Substitutions in an antibody Fv modelled against a CoA-binding domain-containing protein

The target is a CoA-binding domain-containing protein, possibly represented here by a single domain. The site spans helices, their adjoining loops and part of a strand, and mixes hydrophobic and charged side chains with exposed backbone.

Target sequence: MADMETIQNLIDKALDECTIAIVGLSPRIDRPSNEVARYLREVGYRIIPVNPLEKEILGERSYSALEEIAEPIGVVNIFKRPGEVEPVVKSAILIGAKYVWMQEGIVNDGAAEIAVSEGLIAIMDRCIKKEHEARAYRLKSGI

Starting Fv: VH: QITLKESGPTLVKPTQTLTLTCTFSGFRISELSANASWIRQPPGKALEWLASIQAFDMKLYNPSLKSRLTVTKDTSKNQVVLTMTNMDPVDTATYYCARKALQYFAYWGQGTLVTVSS VL: DIQMTQSPSSLSTSVGDRVTITCRASQDIDTYFAWYQQKPGKAPKLLIYDADDLESGVASRFSGSGSGTDFTFTISSLQPEDVATYFCQQNGFGLYTFGQGTKLEIK

Structure prediction before any mutation:
């Protein structure tokens, strides 16, 4: 793949994916994970909740694990503490995801290195909602 | 610079077990990272994916060949090994090892032709 | 099982001509799709990933398009060094299937 792309180019490519699995999605409307999921659904993404404690979130079936999802996943969006990221990355590799995206405040360099060495793109410490909003603004302004 | 090189026998007899080795240069495989695949190509025919080994010793096999295939790694030698049992003349092919980026095979070895005949 | 049907199986044309090769997937694979070039006696080389993204170092005369089930590979102006076999590939669900290939020759 193109090894010299900027982080912004990689983010923009990740935002072009259609299906996002959200690991650690809370059913509580006041949580950042729920706010992000509502935004992404509103702007046209297919959202797949992954939370073993819930049967359904935002009207979508919630899965106990990424491995249970029977469709291609472009982005695995992670709302987990840094110490809990590595098992999610293992599952993302197994299912053939393209991107693992750790939300704001979530950094795990070891898990990111594993993902990259396995051919995925790792994005850390970025809010996918904020990045989508910023790109949508740029596209509207330059069109 | 990442390179891959296949090695092993070039001639096997029917029913024998084939063992091929892929040696990496410019990259070290580990307990947590292997990212290697085996793909074969019969003369004049399509590429056929055989197996992949991934992080955490996770392994994927072509379902049509799964009973005949084993992929393993040897981190001390920086190698990935393919074993294929019960070889038949139809298994005559060039065997490649490859490495993925974004789930596409971006790095390939030069390949090794394996002929299966009596 | 996802089957990839590639067309044509062979093609002979002149330097400078536009070349078009198609590949059809048996089910919707979105853009989880690539094109490879293989010159005689050599390993395959990735040209295009995610259906339309050019791999680094690949000439701009090569392009890809499509999503879902129908994909197209184009060489805008054929060069002598483009004599090769071209393969499509799907990579959905952690499994990999290749097209039969298109052998490209110069008249």
């Amino acid at each position: 793949m193109a090894d010299m792309e900027t982080i912004q180019n990689l983010i923009d490519k990740a935002l072009d994916e259609c299906t996002i699995a959200i690991v650690g999605l809370s059913p509580r409307i006041d949580r950042p994970s729920n706010e992000v999921a509502r935004y992404l659904r509103e702007v046209g993404y297919r959202i797949i909740p992954v939370n073993p404690l819930e049967k359904e979130i935002l009207g979508e079936r919630s899965y106990s694990a990424l491995e249970e999802i029977a469709e291609p996943i472009g982005v695995v969006n992670i709302f987990k503490r840094p110490g809990e990221v590595e098992p999610v990355v293992k599952s993302a590799i197994l299912i053939g995801a393209k991107y693992v995206w750790m939300q704001e405040g979530i950094v795990n360099d070891g898990a990111a290195e594993i993902a990259v060495s396995e051919g995925l793109i790792a994005i850390m410490d970025r809010c996918i909602k904020k990045e989508h909003e910023a790109r949508a603004y740029r596209l509207k302004s330059g069109i | 610079q990442i390179t891959l090189k296949e090695s092993g026998p070039t001639l096997v007899k029917p029913t024998q077990t084939l063992t091929l080795t892929c040696t990496f240069s410019g990259f070290r495989i580990s307990e947590l990272s292997a990212n290697a695949s085996w793909i074969r190509q019969p003369p004049g025919k399509a590429l056929e994916w055989l197996a992949s080994i991934q992080a955490f010793d996770m392994k994927l096999y072509n379902p049509s060949l799964k009973s005949r295939l084993t992929v393993t790694k040897d981190t001390s030698k920086n190698q990935v090994v393919l074993t294929m049992t019960n070889m038949d003349p139809v298994d005559t092919a060039t065997y490649y090892c490859a490495r993925k980026a974004l789930q596409y095979f971006a790095y390939w070895g030069q390949g090794t032709l394996v002929t299966v005949s009596s | 099982d996802i089957q990839m049907t590639q067309s044509p199986s062979s093609l002979s044309t002149s330097v400078g001509d536009r070349v078009t090769i198609t590949c059809r997937a048996s089910q919707d694979i979105d853009t989880y799709f690539a094109w490879y070039q293989q010159k005689p006696g050599k390993a395959p080389k990735l040209l295009i990933y995610d259906a339309d993204d050019l791999e680094s170092g690949v000439a701009s005369r090569f392009s890809g398009s499509g999503s879902g089930t129908d994909f197209t590979f184009t060489i805008s102006s054929l060069q002598p060094e483009d004599v090769a076999t071209y393969f499509c590939q799907q990579n959905g669900f952690g499994l990999y299937t290749f097209g039969q290939g298109t052998k490209l020759e110069i008249k």

Numbering runs sequentially along each chain and follows no antibody convention. All structures and binding effects described here are computed predictions, and none is an experimental measurement.

In the starting design, heavy-chain S33, A34, N35, A55 and R99 form hydrogen bonds around target S117 and E118. Heavy-chain F56 and M58 lie against the helical surface around target K90, while heavy-chain L102 pairs backbone to backbone with target G119. Light-chain Y32 and F93 cover the target loop from A70 to G74, and light-chain D50 forms a salt bridge with target K98. Each mutant is made from, and compared with, the best design so far, called the parent.

With heavy-chain A to N at position 34 and N to R at position 35, predicted binding is far looser than the parent's. In the parent, both residues hydrogen bond through their backbones to target E118, and heavy-chain N35 also bonds to the backbone of target S117. The mutant cannot be placed reliably on the target. Larger side chains may crowd this close approach, although neither substitution is tested alone. Both are dropped.

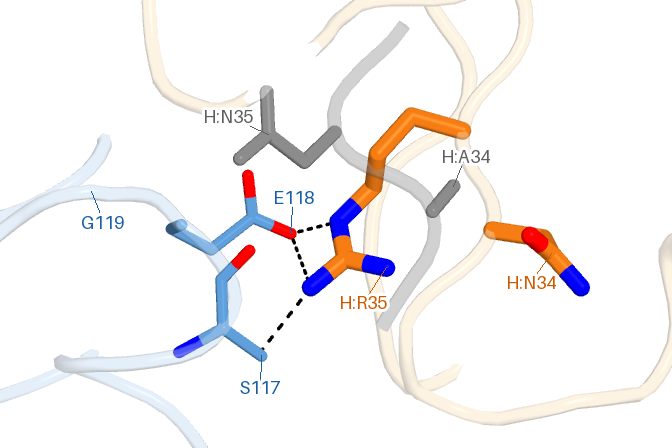
Heavy-chain A to N at position 34 and N to R at position 35 near target S117, E118 and G119, with old side chains gray, new ones orange and target residues blue. Each close-up shows one of several predicted models, with close polar atoms joined by dashes; some don't hold up in repeat predictions, and the text doesn't count them.

The mutant with heavy-chain S to Q at position 33 is expected to bind far less avidly than the parent. Serine hydrogen bonds to target S117 and E118, whereas glutamine yields no dependable model of the complex. Glutamine is also polar, so its extra length is a plausible cause, carrying the bonding group beyond the partners that serine reaches. Serine stays.

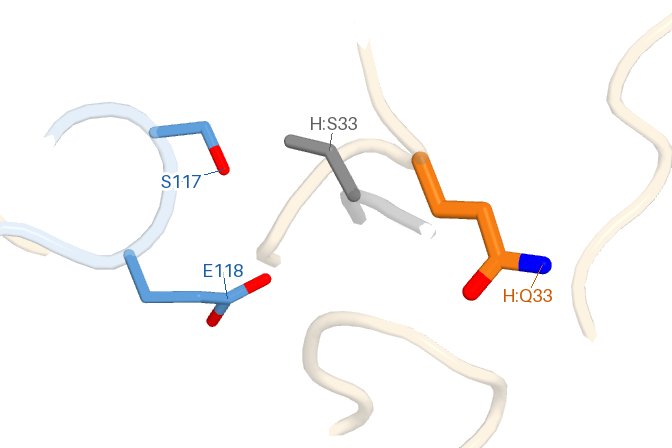
Heavy-chain S to Q at position 33, with target S117 and E118.

For light-chain Y to A at position 32 and Y to W at position 49, predicted binding deteriorates relative to the parent. Light-chain Y32 rests against target P72 and K98 and hydrogen bonds to the backbone of target I73 and G74, while light-chain Y49, in the framework, only grazes target K13. The mutant's placement is uncertain. Removing the well-engaged ring at position 32 seems the likelier cause, but the tryptophan may contribute. Neither substitution is kept.

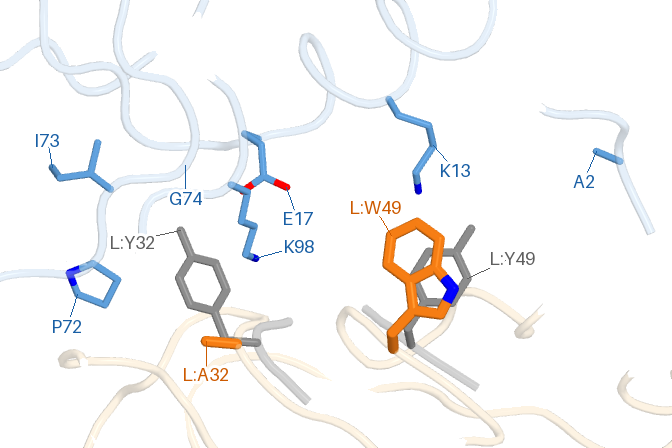
Light-chain Y to A at position 32 and Y to W at position 49, with target K13, P72, I73, G74 and K98.

Given heavy-chain S to N at position 33 and light-chain F to H at position 93, affinity is predicted to decrease sharply. The substitutions replace the hydroxyl beside target S117 and E118 and the nonpolar ring lying along target A70, E71 and P72. No clear binding mode emerges. Asparagine is bulkier than serine and histidine more polar than phenylalanine, and either difference could disturb the fit. The parent is retained.

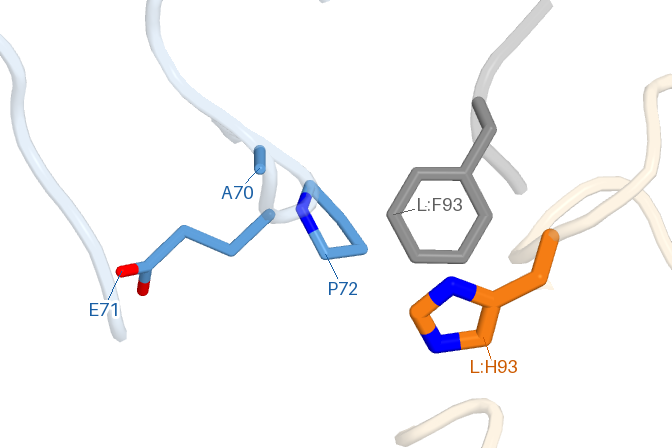
Light-chain F to H at position 93, with the mutant laid onto the parent's pose beside target A70, E71 and P72.

Heavy-chain M to D at position 58 with light-chain E to Q at position 55 gives a far looser predicted complex. Heavy-chain M58 lies across target K90, I93 and L94, whereas light-chain E55 has no consistent target contact. The mutant's own contacts cannot be assigned. A short, charged aspartate probably suits this largely hydrophobic patch poorly despite the nearby lysine, though its effect is not isolated. The pair is discarded.

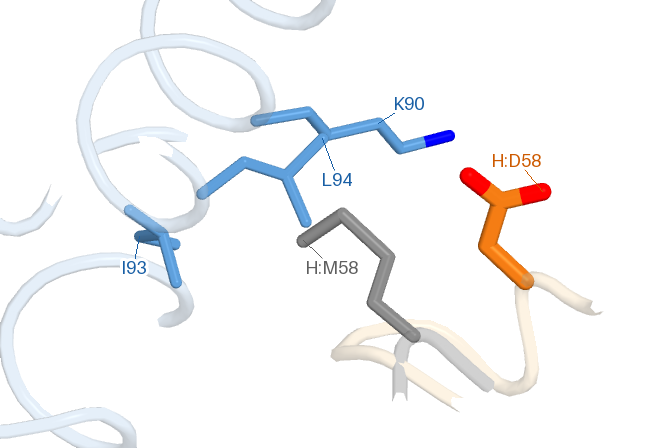
Heavy-chain M to D at position 58, with target K90, I93 and L94.

The mutant with heavy-chain A to N at position 55 is expected to bind much less avidly than the parent. Alanine sits against target E118 and hydrogen bonds to it through the backbone. With asparagine, the Fv finds no well-defined position, which suggests that there is little room for a larger side chain here. Alanine remains.

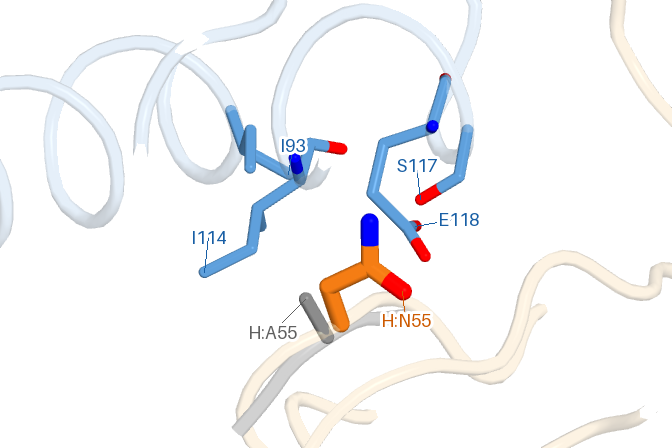
Heavy-chain A to N at position 55, with the mutant laid onto the parent's pose beside target I93, I114, S117 and E118.

For heavy-chain L to G at position 32, predicted binding is essentially unchanged. Leucine contacts target I114, and glycine hardly reaches it. The leucine contact therefore appears to contribute little. With no clear gain, the parent stands.

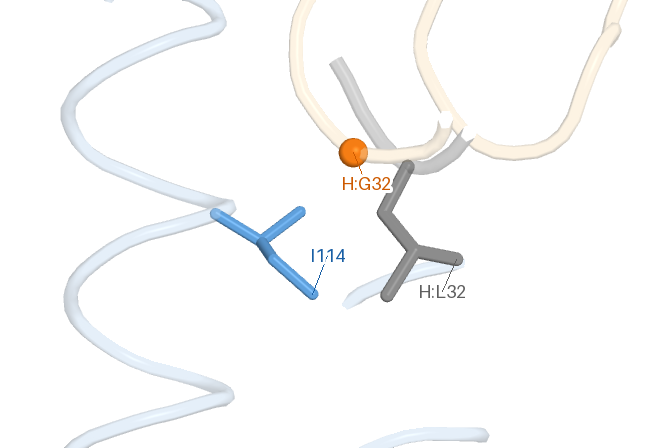
Heavy-chain L to G at position 32, with target I114.

Given light-chain D to S at position 30 and T to N at position 31, affinity is predicted to increase. Position 30 only brushes target C18 before and after. At position 31, a marginal contact with target K98 becomes a hydrogen bond, although heavy-chain N35 loses its backbone bond to target E118. The new bond may explain the gain, as may removing a negative charge near target E17. Both substitutions pass into the new parent.

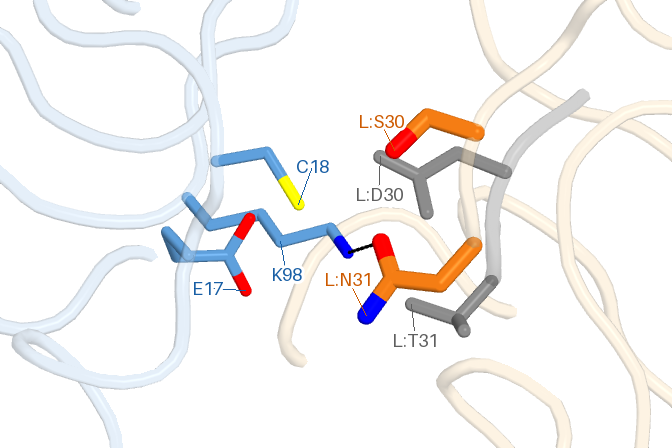
Light-chain D to S at position 30 and T to N at position 31, with target E17, C18 and K98.

With heavy-chain L to T at position 32, predicted binding is tighter than the parent's. Leucine makes only glancing contact with target I114 in this parent, whereas threonine sits against it and adds a backbone hydrogen bond to target S117. The backbone bond from heavy-chain N35 to target E118 returns, while heavy-chain S33 loses its bond to that glutamate and light-chain F93 loses contact with target A70. Since glycine brought no gain earlier, the benefit may require a compact side chain that still offers some packing surface. Threonine is carried forward.

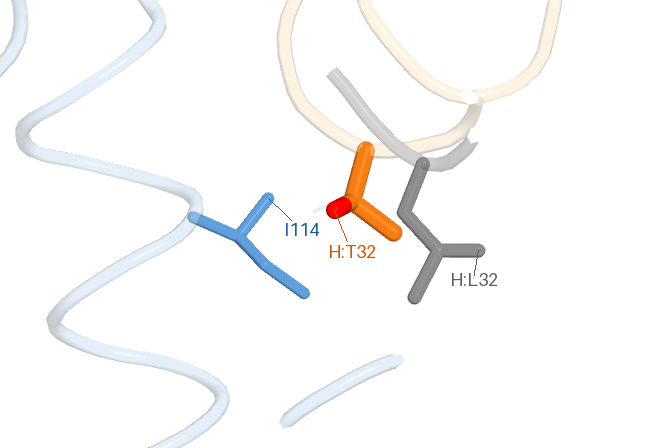
Heavy-chain L to T at position 32, with target I114.

The mutant with heavy-chain A to R at position 55 and Q to I at position 103 is expected to bind far less avidly than the parent. The original residues contact target E118 and G96, respectively, and no trustworthy arrangement is found for the mutant. Arginine could in principle pair with the glutamate, but the result resembles that for asparagine and is consistent with limited space at position 55. The isoleucine may also be costly. Neither is adopted.

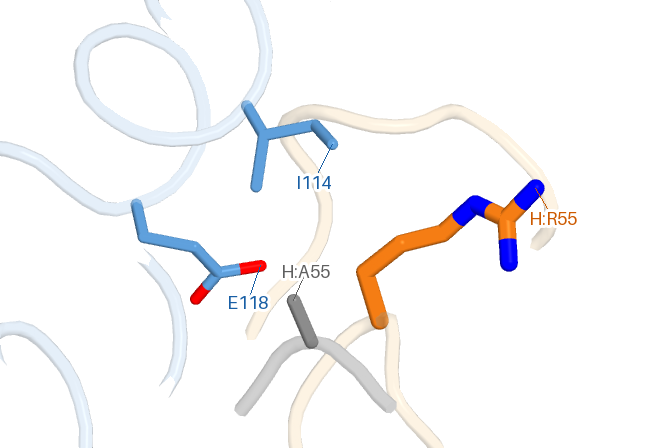
Heavy-chain A to R at position 55, with target I114 and E118.

For heavy-chain Q to R at position 54 and light-chain F to L at position 93, modelled binding deteriorates. Arginine keeps glutamine's contact with target I93 and adds a salt bridge to target E118 and a hydrogen bond to its backbone. Leucine touches target A70, E71 and P72, where this parent's phenylalanine engages only the proline. Heavy-chain Q103 gains a bond to the backbone of target A97, while heavy-chain N35 loses its backbone bond to target E118. These mostly favorable-looking changes do not explain the decline, and the parent is kept.

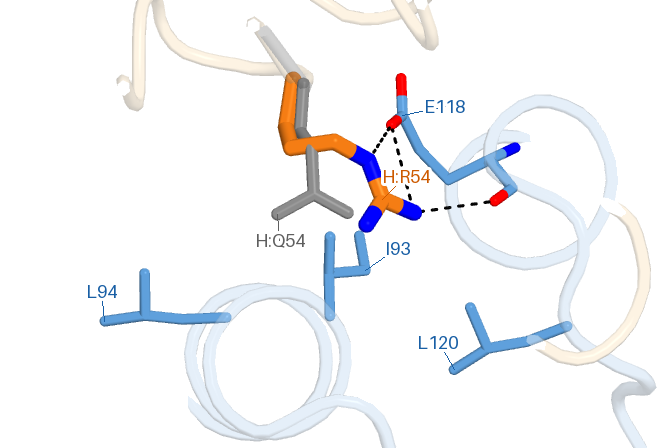
Heavy-chain Q to R at position 54, with target I93, L94, E118 and L120.

Given heavy-chain L to K at position 60 and light-chain Y to F at position 32, affinity is predicted to increase greatly. Leucine has no stable target contact, but lysine reaches target L94 and hydrogen bonds to its backbone. Phenylalanine gives up tyrosine's bond to the backbone of target G74 and lies against target I73 and G74 as well as P72 and K98. Heavy-chain Q54 and Q103 gain bonds to the backbone of target I93 and A97, respectively. Heavy-chain Q103 also replaces heavy-chain L102 against target K98, and heavy-chain N35 loses a bond to the backbone of target E118.

Lysine plausibly suits an exposed carbonyl near the end of the target helix, and the ring may settle more closely without its hydroxyl. Their contributions cannot be separated, and both are carried forward.

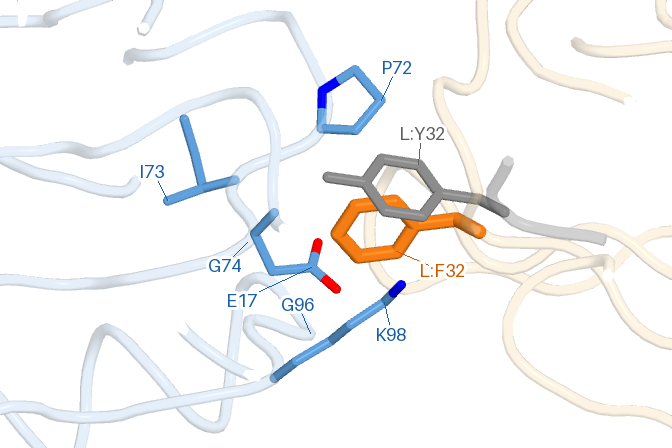
Light-chain Y to F at position 32, with target P72, I73, G74 and K98.

Light-chain S to V at position 30 with F to R at position 93 gives looser predicted binding than the parent. Valine makes fuller contact with target C18 than serine does. Arginine hydrogen bonds to the backbone of target A70 and still touches target E71, but lacks phenylalanine's contact with target P72. Heavy-chain Q103 also loses its backbone pairing with target G119 and its contacts with target K98 and L120. These losses may outweigh the gains, and the pair is set aside.

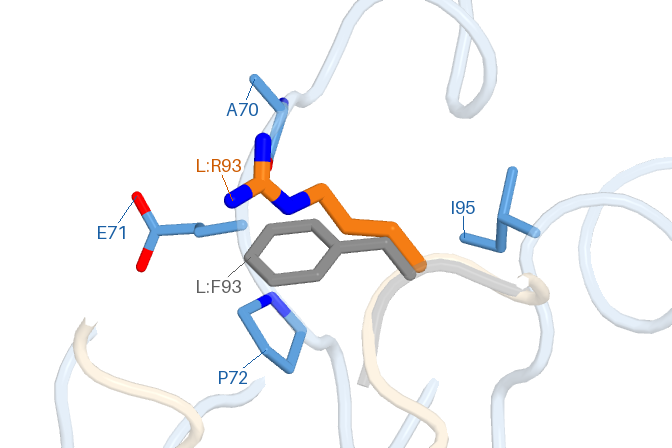
Light-chain F to R at position 93, with target A70, E71, P72 and I95.

The mutant with heavy-chain N to Q at position 35 and M to V at position 58 is expected to bind less avidly than the parent. Glutamine stays against target E118 but lacks asparagine's hydrogen bonds to target S117 and E118. Valine contacts target K90 and L94 but, unlike methionine, misses I93. Nearby contacts rearrange: heavy-chain F56 and K60 engage target I93, heavy-chain Q54 shifts its hydrogen bond to target E118, and heavy-chain Q103 releases target A97 and K98. Both substitutions preserve chemical class, so side-chain length or shape probably matters at one or both positions. The parent is unchanged.

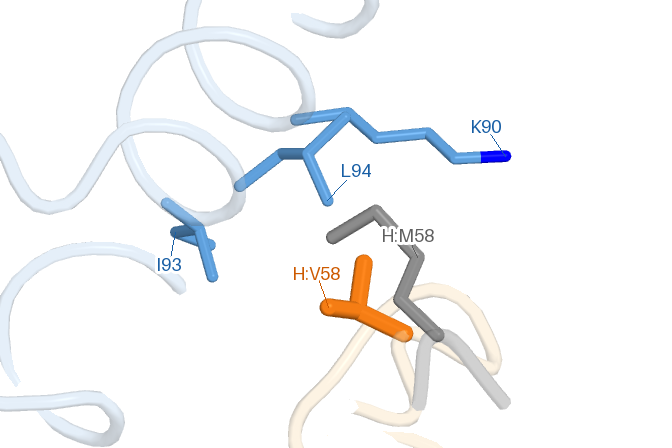
Heavy-chain M to V at position 58, with target K90, I93 and L94.

For light-chain G to D at position 92, predicted binding deteriorates severely. Glycine lightly brushes target E71 and P72, while aspartate holds no lasting contact. Heavy-chain Q103 loses its backbone pairing with target G119 and its contacts with target K98 and L120, although heavy-chain N35 gains a bond to the backbone of target E118. Repulsion from target E71, or the loss of a loop shape that glycine permits, could shift the interface. Glycine is retained.

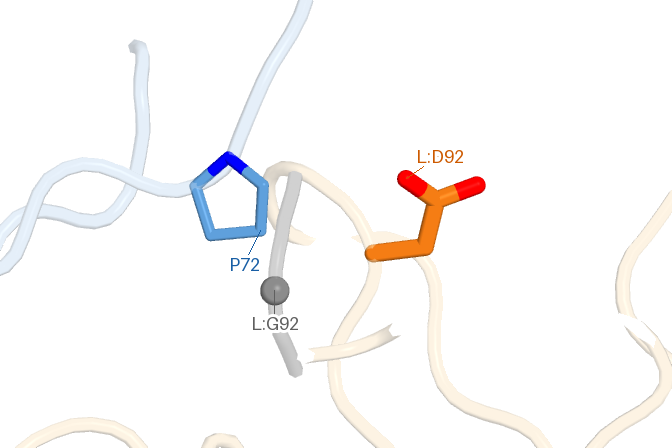
Light-chain G to D at position 92, with target P72.

The best design overall carries heavy-chain L to T at position 32 and L to K at position 60, together with light-chain D to S at position 30, T to N at position 31 and Y to F at position 32. Its predicted binding is far better than that of the starting Fv, and its interface is modelled with confidence.

Final Fv: VH: QITLKESGPTLVKPTQTLTLTCTFSGFRISETSANASWIRQPPGKALEWLASIQAFDMKKYNPSLKSRLTVTKDTSKNQVVLTMTNMDPVDTATYYCARKALQYFAYWGQGTLVTVSS VL: DIQMTQSPSSLSTSVGDRVTITCRASQDISNFFAWYQQKPGKAPKLLIYDADDLESGVASRFSGSGSGTDFTFTISSLQPEDVATYFCQQNGFGLYTFGQGTKLEIK

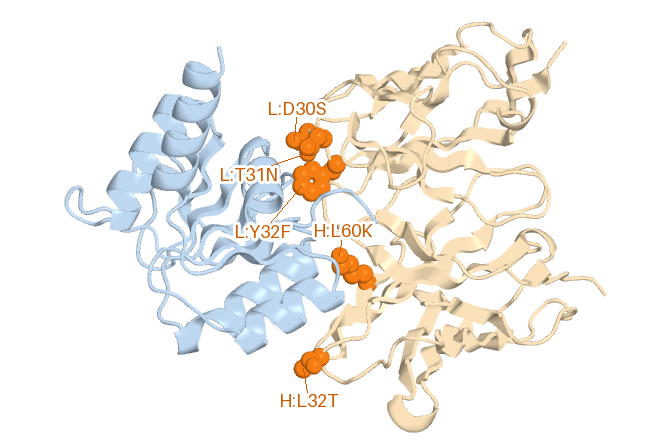
The whole final complex, with the target pale blue, the Fv pale orange and the side chains that differ from the start as orange spheres.

Around target I114, S117 and E118, the predictions favor compact residues that allow close hydrogen bonding: heavy-chain T32, S33, A34, N35 and A55. Over target K90, I93 and L94, they favor hydrophobic coverage by heavy-chain F56 and M58, flanked by heavy-chain Q54 and K60 as donors to the target backbone. Heavy-chain R99, L102 and Q103 add further bonds to that backbone. Along the target loop from A70 to G74, the preferred design has nonpolar aromatic rings at light-chain positions 32 and 93 and glycine at 92, while light-chain N31 and D50 provide polar partners for target K98.

The predictions disfavor larger side chains at heavy-chain positions 33 and 55 and aspartate at light-chain position 92. With less certainty, because the substitutions come in pairs, they also disfavor enlarging heavy-chain positions 34 and 35, arginine at heavy-chain position 54, a shorter or acidic residue at heavy-chain position 58, and losing the phenyl ring at light-chain position 32 or 93. Overall, they favor a close fit and hydrogen bonds to the target's exposed backbone, and an added salt bridge does not guarantee better predicted binding.